Mutating a nanobody against a Prevotella nucleoside 2-deoxyribosyltransferase

The target, Prevotella nucleoside 2-deoxyribosyltransferase: MWKKQGSWNFFHAKLIPNSSIDYINATDTVLTEHIGLGSLSVKARTKEDDVHIYERDTEWLRSSDVLIAECTNPSHGVGYELAYAEARNIPVHIFYDKRKANISAMLNGNAYFKVYPYENEAEIYPVLDIILGNK

The starting nanobody: QVQLQESGGGLVQAGGSLRLSCAASGSIFSKNVMGWYRQAPGKLRELVAAITTRGITVYADSVKGRFTISRDNAKNTVYLQMNSLKAEDTAVYYCNALRVGSSGLEKYWGQGTQVTVSS

Predicted structure:
């Protein structure tokens, strides 16, 4: 009799479609899913807020088994998190929409990163199946 | 290798319905994301609908609420039920299978089936 294996902790550094987050959460745990929901706060963000975000997000990343990132739109924070994960030997998988963007040479040229260009949402799922099956 | 054979295309009046079928052979069907794409003359091939290995469905905005994709893993078959057809749905419809291979994402295509919607 096969028993369900324990969940991995997935760090999601950048929004991917919510259906992909739900797909991962069916068998594993997305630590950063609330980041994908966005914040509608009207309060100005302080330096203390930035420190708390940095400390929280890096703690989540350090406890993660894998990083999955969506890199169609550039983000300083995502770029930092990718390098942070590499330095700690956390596997990194990067998705980008090749119709909308060219990915940075700093990401595409780094052999540590697994980079997956896609043309539509359906193309993300076979890659997720591999990532989820390789834990 | 996946081999895909579409059927069910034809001529239909606007507002009508058709059901497309795609039989797969020569592969492990249940491990592929299956889909339907279409291409009208002079246009790029576009995604119509896809269904993942776990049954999650994706639809183009232009067909949401009118088209339904489904799969029968026991029969290695994917279906597209097309209701409330419009003239702009006229195209060649291609069955598609997606998997990850040694060289990255691999895409397999059927030969296509013509759907023509007359007004």
């Amino acid at each position: 009799m096969w028993k369900k294996q324990g969940s991995w902790n997935f760090f999601h550094a950048k929004l991917i479609p919510n259906s992909s987050i739900d797909y991962i959460n069916a068998t594993d745990t997305v630590l950063t899913e609330h980041i994908g929901l966005g914040s509608l706060s009207v309060k100005a963000r302080t330096k203390e807020d930035d420190v708390h975000i940095y400390e929280r997000d890096t703690e989540w990343l350090r406890s993660s088994d894998v990083l999955i990132a969506e890199c169609t739109n550039p983000s300083h924070g995502v770029g930092y998190e990718l390098a942070y994960a590499e330095a700690r030997n956390i596997p990194v998988h990067i998705f980008y929409d090749k119709r909308k963007a060219n990915i940075s040479a700093m990401l595409n040229g780094n052999a540590y990163f697994k980079v997956y260009p896609y043309e539509n949402e359906a193309e993300i799922y076979p890659v997720l199946d591999i990532i989820l099956g390789n834990k | 290798q996946v081999q895909l054979q579409e059927s069910g295309g034809g001529l239909v009046q606007a507002g009508g319905s058709l059901r497309l079928s795609c039989a797969a052979s020569g592969s492990i069907f249940s491990k592929n994301v299956m889909g339907w794409y279409r291409q009208a003359p002079g246009k790029l091939r576009e995604l119509v609908a896809a269904i993942t290995t776990r049954g999650i469905t994706v639809y183009a905005d232009s067909v949401k609420g009118r088209f339904t994709i489904s799969r029968d893993n026991a029969k290695n078959t994917v279906y597209l039920q097309m209701n409330s057809l419009k003239a702009e749905d006229t195209a060649v419809y291609y069955c598609n299978a997606l998997r990850v291979g040694s060289s990255g994402l691999e895409k397999y295509w059927g030969q296509g089936t013509q759907v023509t919607v007359s007004s």

Numbering is sequential along each chain, not by an antibody scheme. All structures and binding outcomes here were computed, not measured.

The site was mostly helical, combining target Y23 with an acidic and hydrophobic stretch from Y116 to L132. The binder's CDR2 lay around target Y23 and Y125, and its CDR3 around target P126. Every mutation below was in the binder.

The interface of T53D+L98D was predicted to be far worse than the starting one. No reliable pose emerged. Binder T53 had hydrogen-bonded to target Y23 and D129, and binder L98 had rested against target A122, E123 and P126, so both new aspartates may have met like charges.

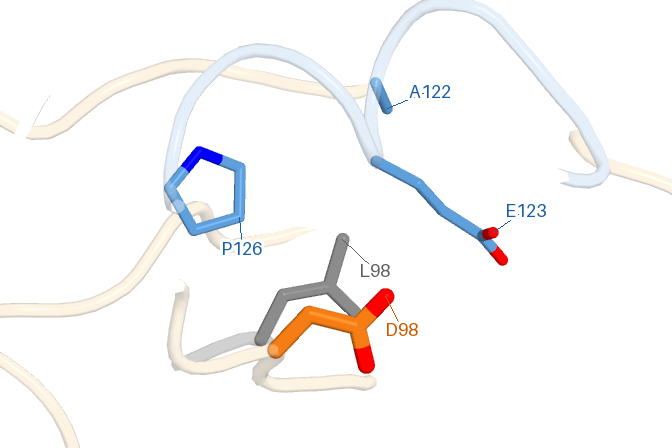
L98D laid onto the earlier pose, with the old side chain gray, the new one orange, and target A122, E123 and P126 blue. Dashes in these pictures mark polar contacts in a single prediction; the text counts only contacts that most of the models share.

Following T52L+T53W+V58Y, the target was expected to be bound far more weakly than by the starting design. These CDR2 positions had together touched target Y23, E121, Y125 and D129. The variant's placement was uncertain, but crowding and the loss of binder T53's hydroxyl were plausible causes.

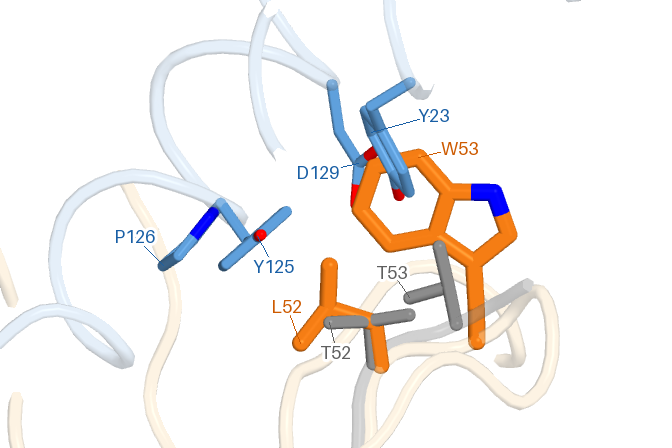
T53W and T52L laid onto the earlier pose, near target Y23, Y125 and D129.

R54Y+I56L+R99S greatly decreased predicted affinity relative to the start. Binder R54, in CDR2, had lain against target Y23 and hydrogen-bonded to its backbone, whereas tyrosine only grazed Y23 and D129. Contacts at binder positions 56 and 99 were unchanged, which made R54Y the likeliest cause, though it was not tested alone.

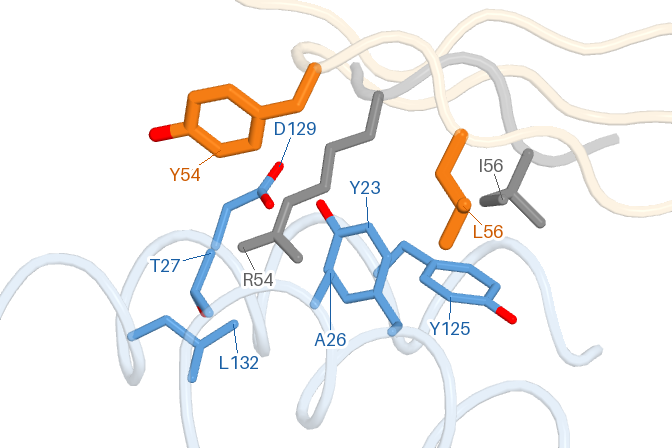
R54Y and I56L, with target Y23, Y125 and D129.

For V58K+L98V, the modelled interface was far poorer than the starting one. No pose could be trusted. Lysine may have suited target Y125 poorly despite the nearby E121, while the shorter valine at binder position 98 may have left a gap.

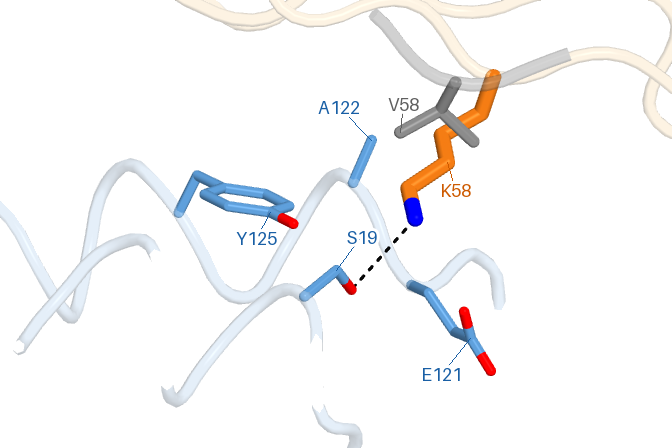
V58K, with target E121, A122 and Y125.

With V58I+V100W, the target was predicted to be bound better than by the starting design. Binder I58 kept target E121 and Y125 and added A122. In CDR3, W100 kept target P126, V127 and I130 and reached Y116. Both plausibly buried more surface, though their contributions could not be separated. This became the best design so far.

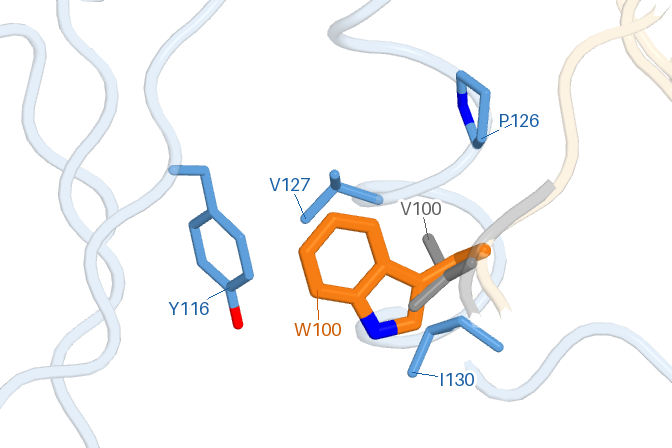
V100W, with target Y116, P126, V127 and I130.

I58V+W100V+G101I lowered predicted affinity against the best design so far. Binder V58 touched only target E121, binder V100 fell short of target Y116, and position 101 still made no stable contact. Binder T53 also lost its hydrogen bond to target Y23. Undoing the two enlargements probably explained the decline.

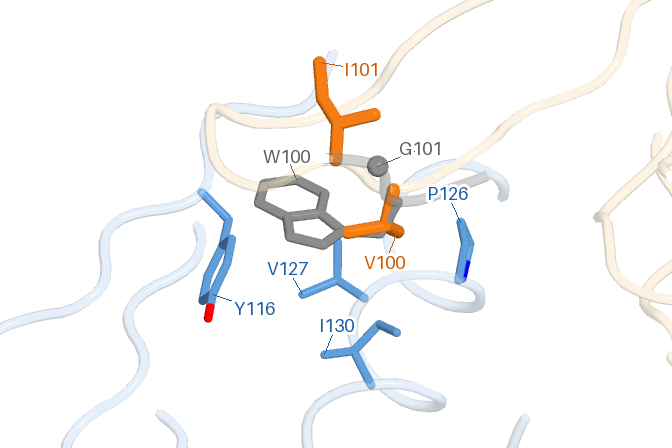
W100V and G101I, with target Y116, P126, V127 and I130.

The computed interface of T53L+L98R+L105P was far worse than that of the best design so far. The binder could not be placed reliably. Leucine lacked the threonine's hydrogen-bonding hydroxyl, while arginine and proline replaced two CDR3 leucines that had covered target E123 and P126. Any of these could have been responsible.

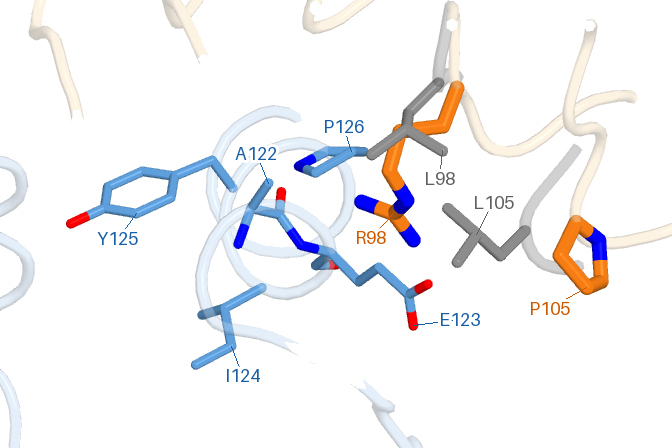
L98R and L105P laid onto the earlier pose, near target A122, E123 and P126.

After T57P+L98M+W100F, binding was expected to be stronger than for the best design so far. Binder M98 still met target A122, E123 and P126, and binder F100 retained all four of the tryptophan's partners. Position 57 in CDR2 made no stable contact before or after, and binder K107 lost its salt bridge to target E119. The contacts therefore did not explain the gain; a snugger fit or a stiffer loop was possible. These mutations were carried forward with V58I.

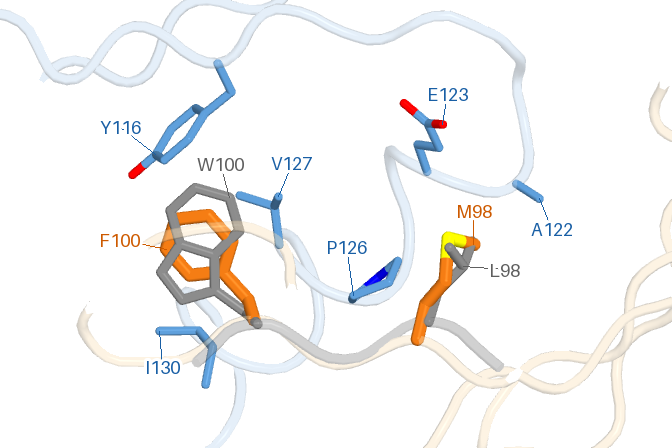
W100F and L98M, with target Y116, A122, E123, P126 and I130.

I58V+M98L+F100D sharply reduced predicted affinity compared with this new best. No dependable pose was found. Two mutations merely restored starting residues, so suspicion fell on the aspartate, which put a charge where phenylalanine had covered the largely nonpolar target Y116, P126, V127 and I130.

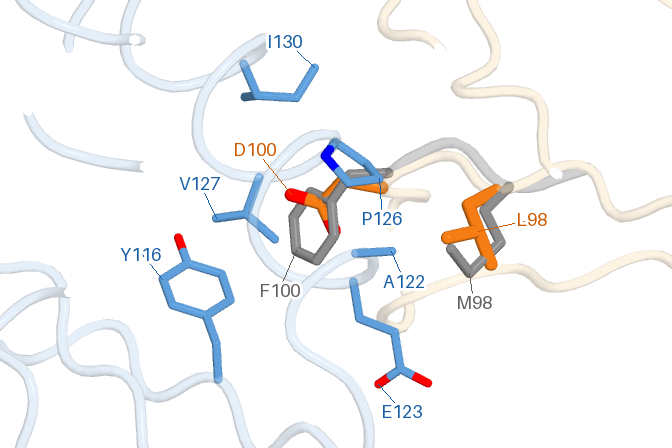
F100D and M98L, with target Y116, E123, P126, V127 and I130.

The interface predicted for R54W+R99T was worse than that of the best design so far. Binder W54 touched target Y23, T27 and N134 but lacked the arginine's backbone hydrogen bond, while position 99 in CDR3 still only brushed target P126. Wider contact apparently did not replace that bond.

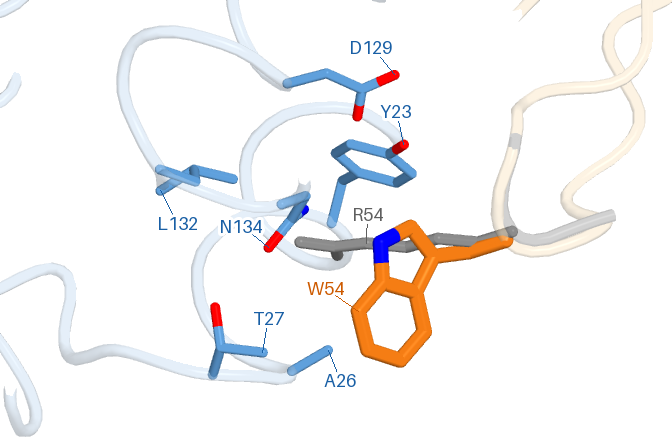
R54W, with target Y23, T27 and N134.

Following R54L+R99W, the target was expected to be held less well than by the best design so far. Leucine stayed against target Y23 without the hydrogen bond, and binder position 99 remained peripheral. This again pointed to binder R54, although it was never mutated without R99.

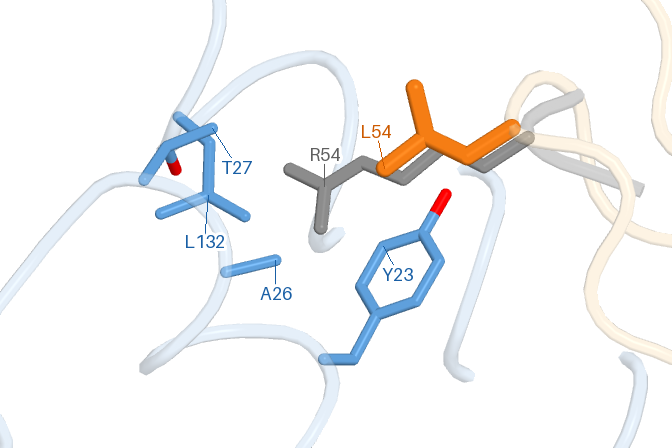
R54L, with target Y23, A26, T27 and L132.

M98L+F100R decreased modelled affinity relative to the best design so far. Binder positions 98, 100 and 58 lost target P126, V127 and A122, respectively. Binder K107 regained its salt bridge to target E119, but this seemingly did not offset the thinner nonpolar packing.

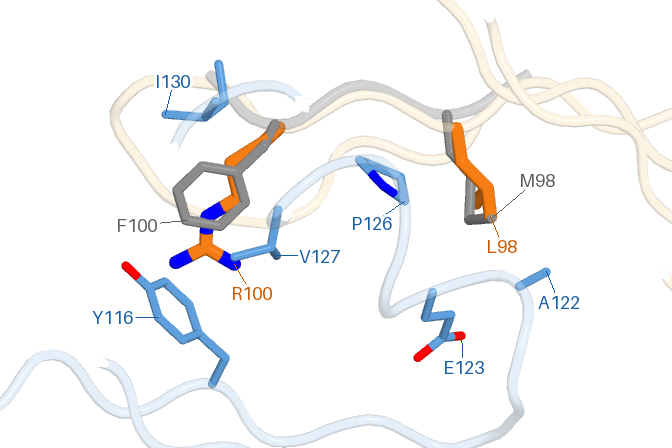
F100R and M98L, with target Y116, A122, P126, V127 and I130.

For R54D+I56W+R99F, the computed interface fell far below that of the best design so far. The pose was too uncertain to read. Aspartate probably could not replace the arginine's hydrogen bond to the backbone of target Y23 and may have been repelled by target D129, while tryptophan may have been too bulky where binder I56 had rested on that tyrosine.

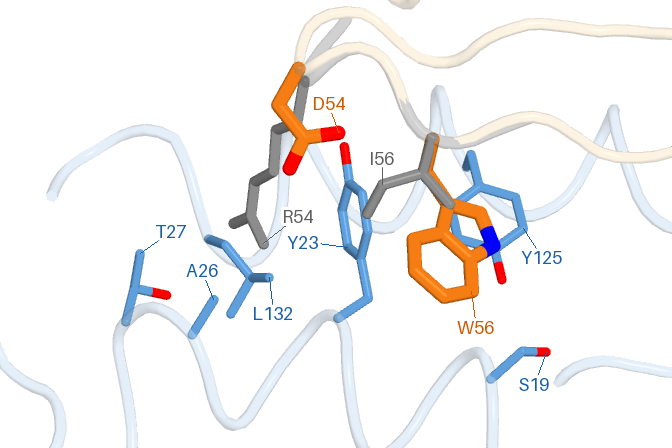
R54D and I56W laid onto the earlier pose, near target Y23, A26, T27 and Y125.

With M98L+F100N, the target was predicted to be bound more weakly than by the best design so far. Leucine kept the methionine's partners, but the small, polar asparagine lost target Y116 and V127, suggesting that the ring mattered. Again binder I58 lost target A122, and the salt bridge to target E119 returned.

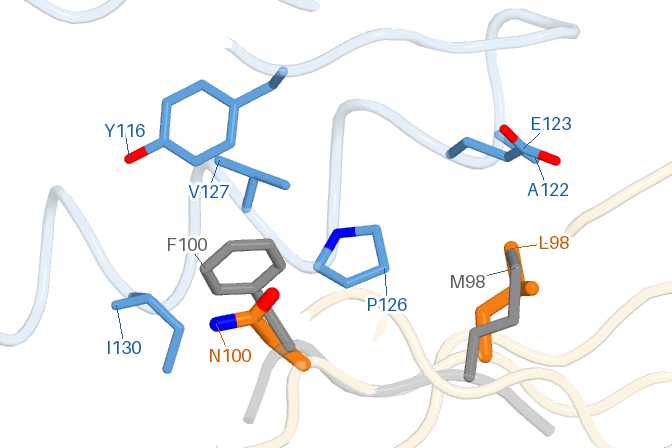
F100N and M98L, with target Y116, A122, P126, V127 and I130.

T52Y+I56S+K107S greatly lowered expected affinity relative to the best design so far. No convincing placement emerged. Tyrosine may have crowded target Y23 and Y125, which the small binder T52 had touched. The serines removed both binder I56's nonpolar bulk and the charge with which binder K107 had paired with target E123, so no single cause stood out.

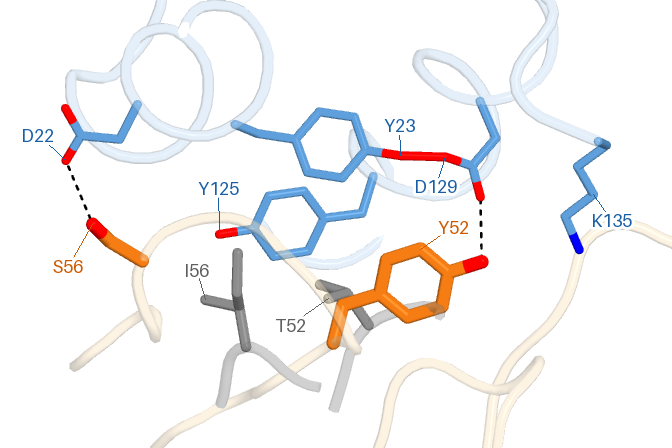
T52Y and I56S, with target D22, Y23, Y125 and D129.

The best design overall was the variant made by T57P+L98M+W100F. It differed from the start by T57P+V58I+L98M+V100F, had a confidently modelled interface, and was predicted to bind far better than the starting nanobody.

Its sequence: QVQLQESGGGLVQAGGSLRLSCAASGSIFSKNVMGWYRQAPGKLRELVAAITTRGIPIYADSVKGRFTISRDNAKNTVYLQMNSLKAEDTAVYYCNAMRFGSSGLEKYWGQGTQVTVSS

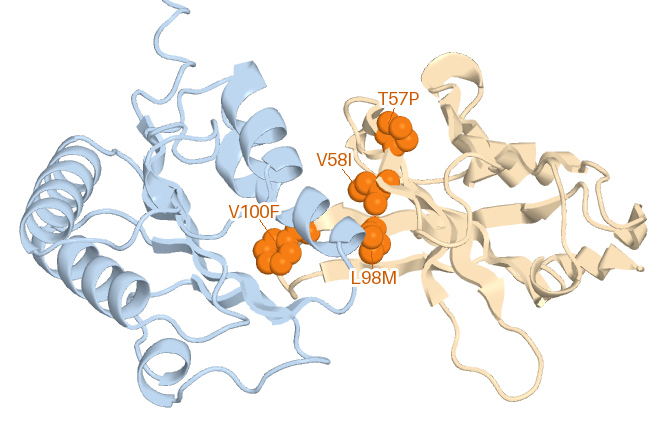
The whole final complex, with the target pale blue, the binder pale orange and the side chains that differ from the start as orange spheres.

Taken together, the predictions favored nonpolar cover for the target helix around P126. That meant an aromatic ring at binder position 100, spanning target Y116, P126, V127 and I130, methionine or leucine at position 98, and isoleucine at position 58 against target E121, A122 and Y125. Around target Y23 and D129 they favored the original CDR2 residues: a compact T52, hydrogen bonds from T53 and R54, and an aliphatic I56. Binder L105 and K107 stayed against target E123, whereas the salt bridge to target E119 appeared dispensable.

The predictions disfavored variants that brought aspartate to this already acidic site, put a charge at binder position 58, 98 or 100, shrank position 100, or placed bulky rings in CDR2. Because every variant carried several mutations, each of these preferences was an inference from combinations.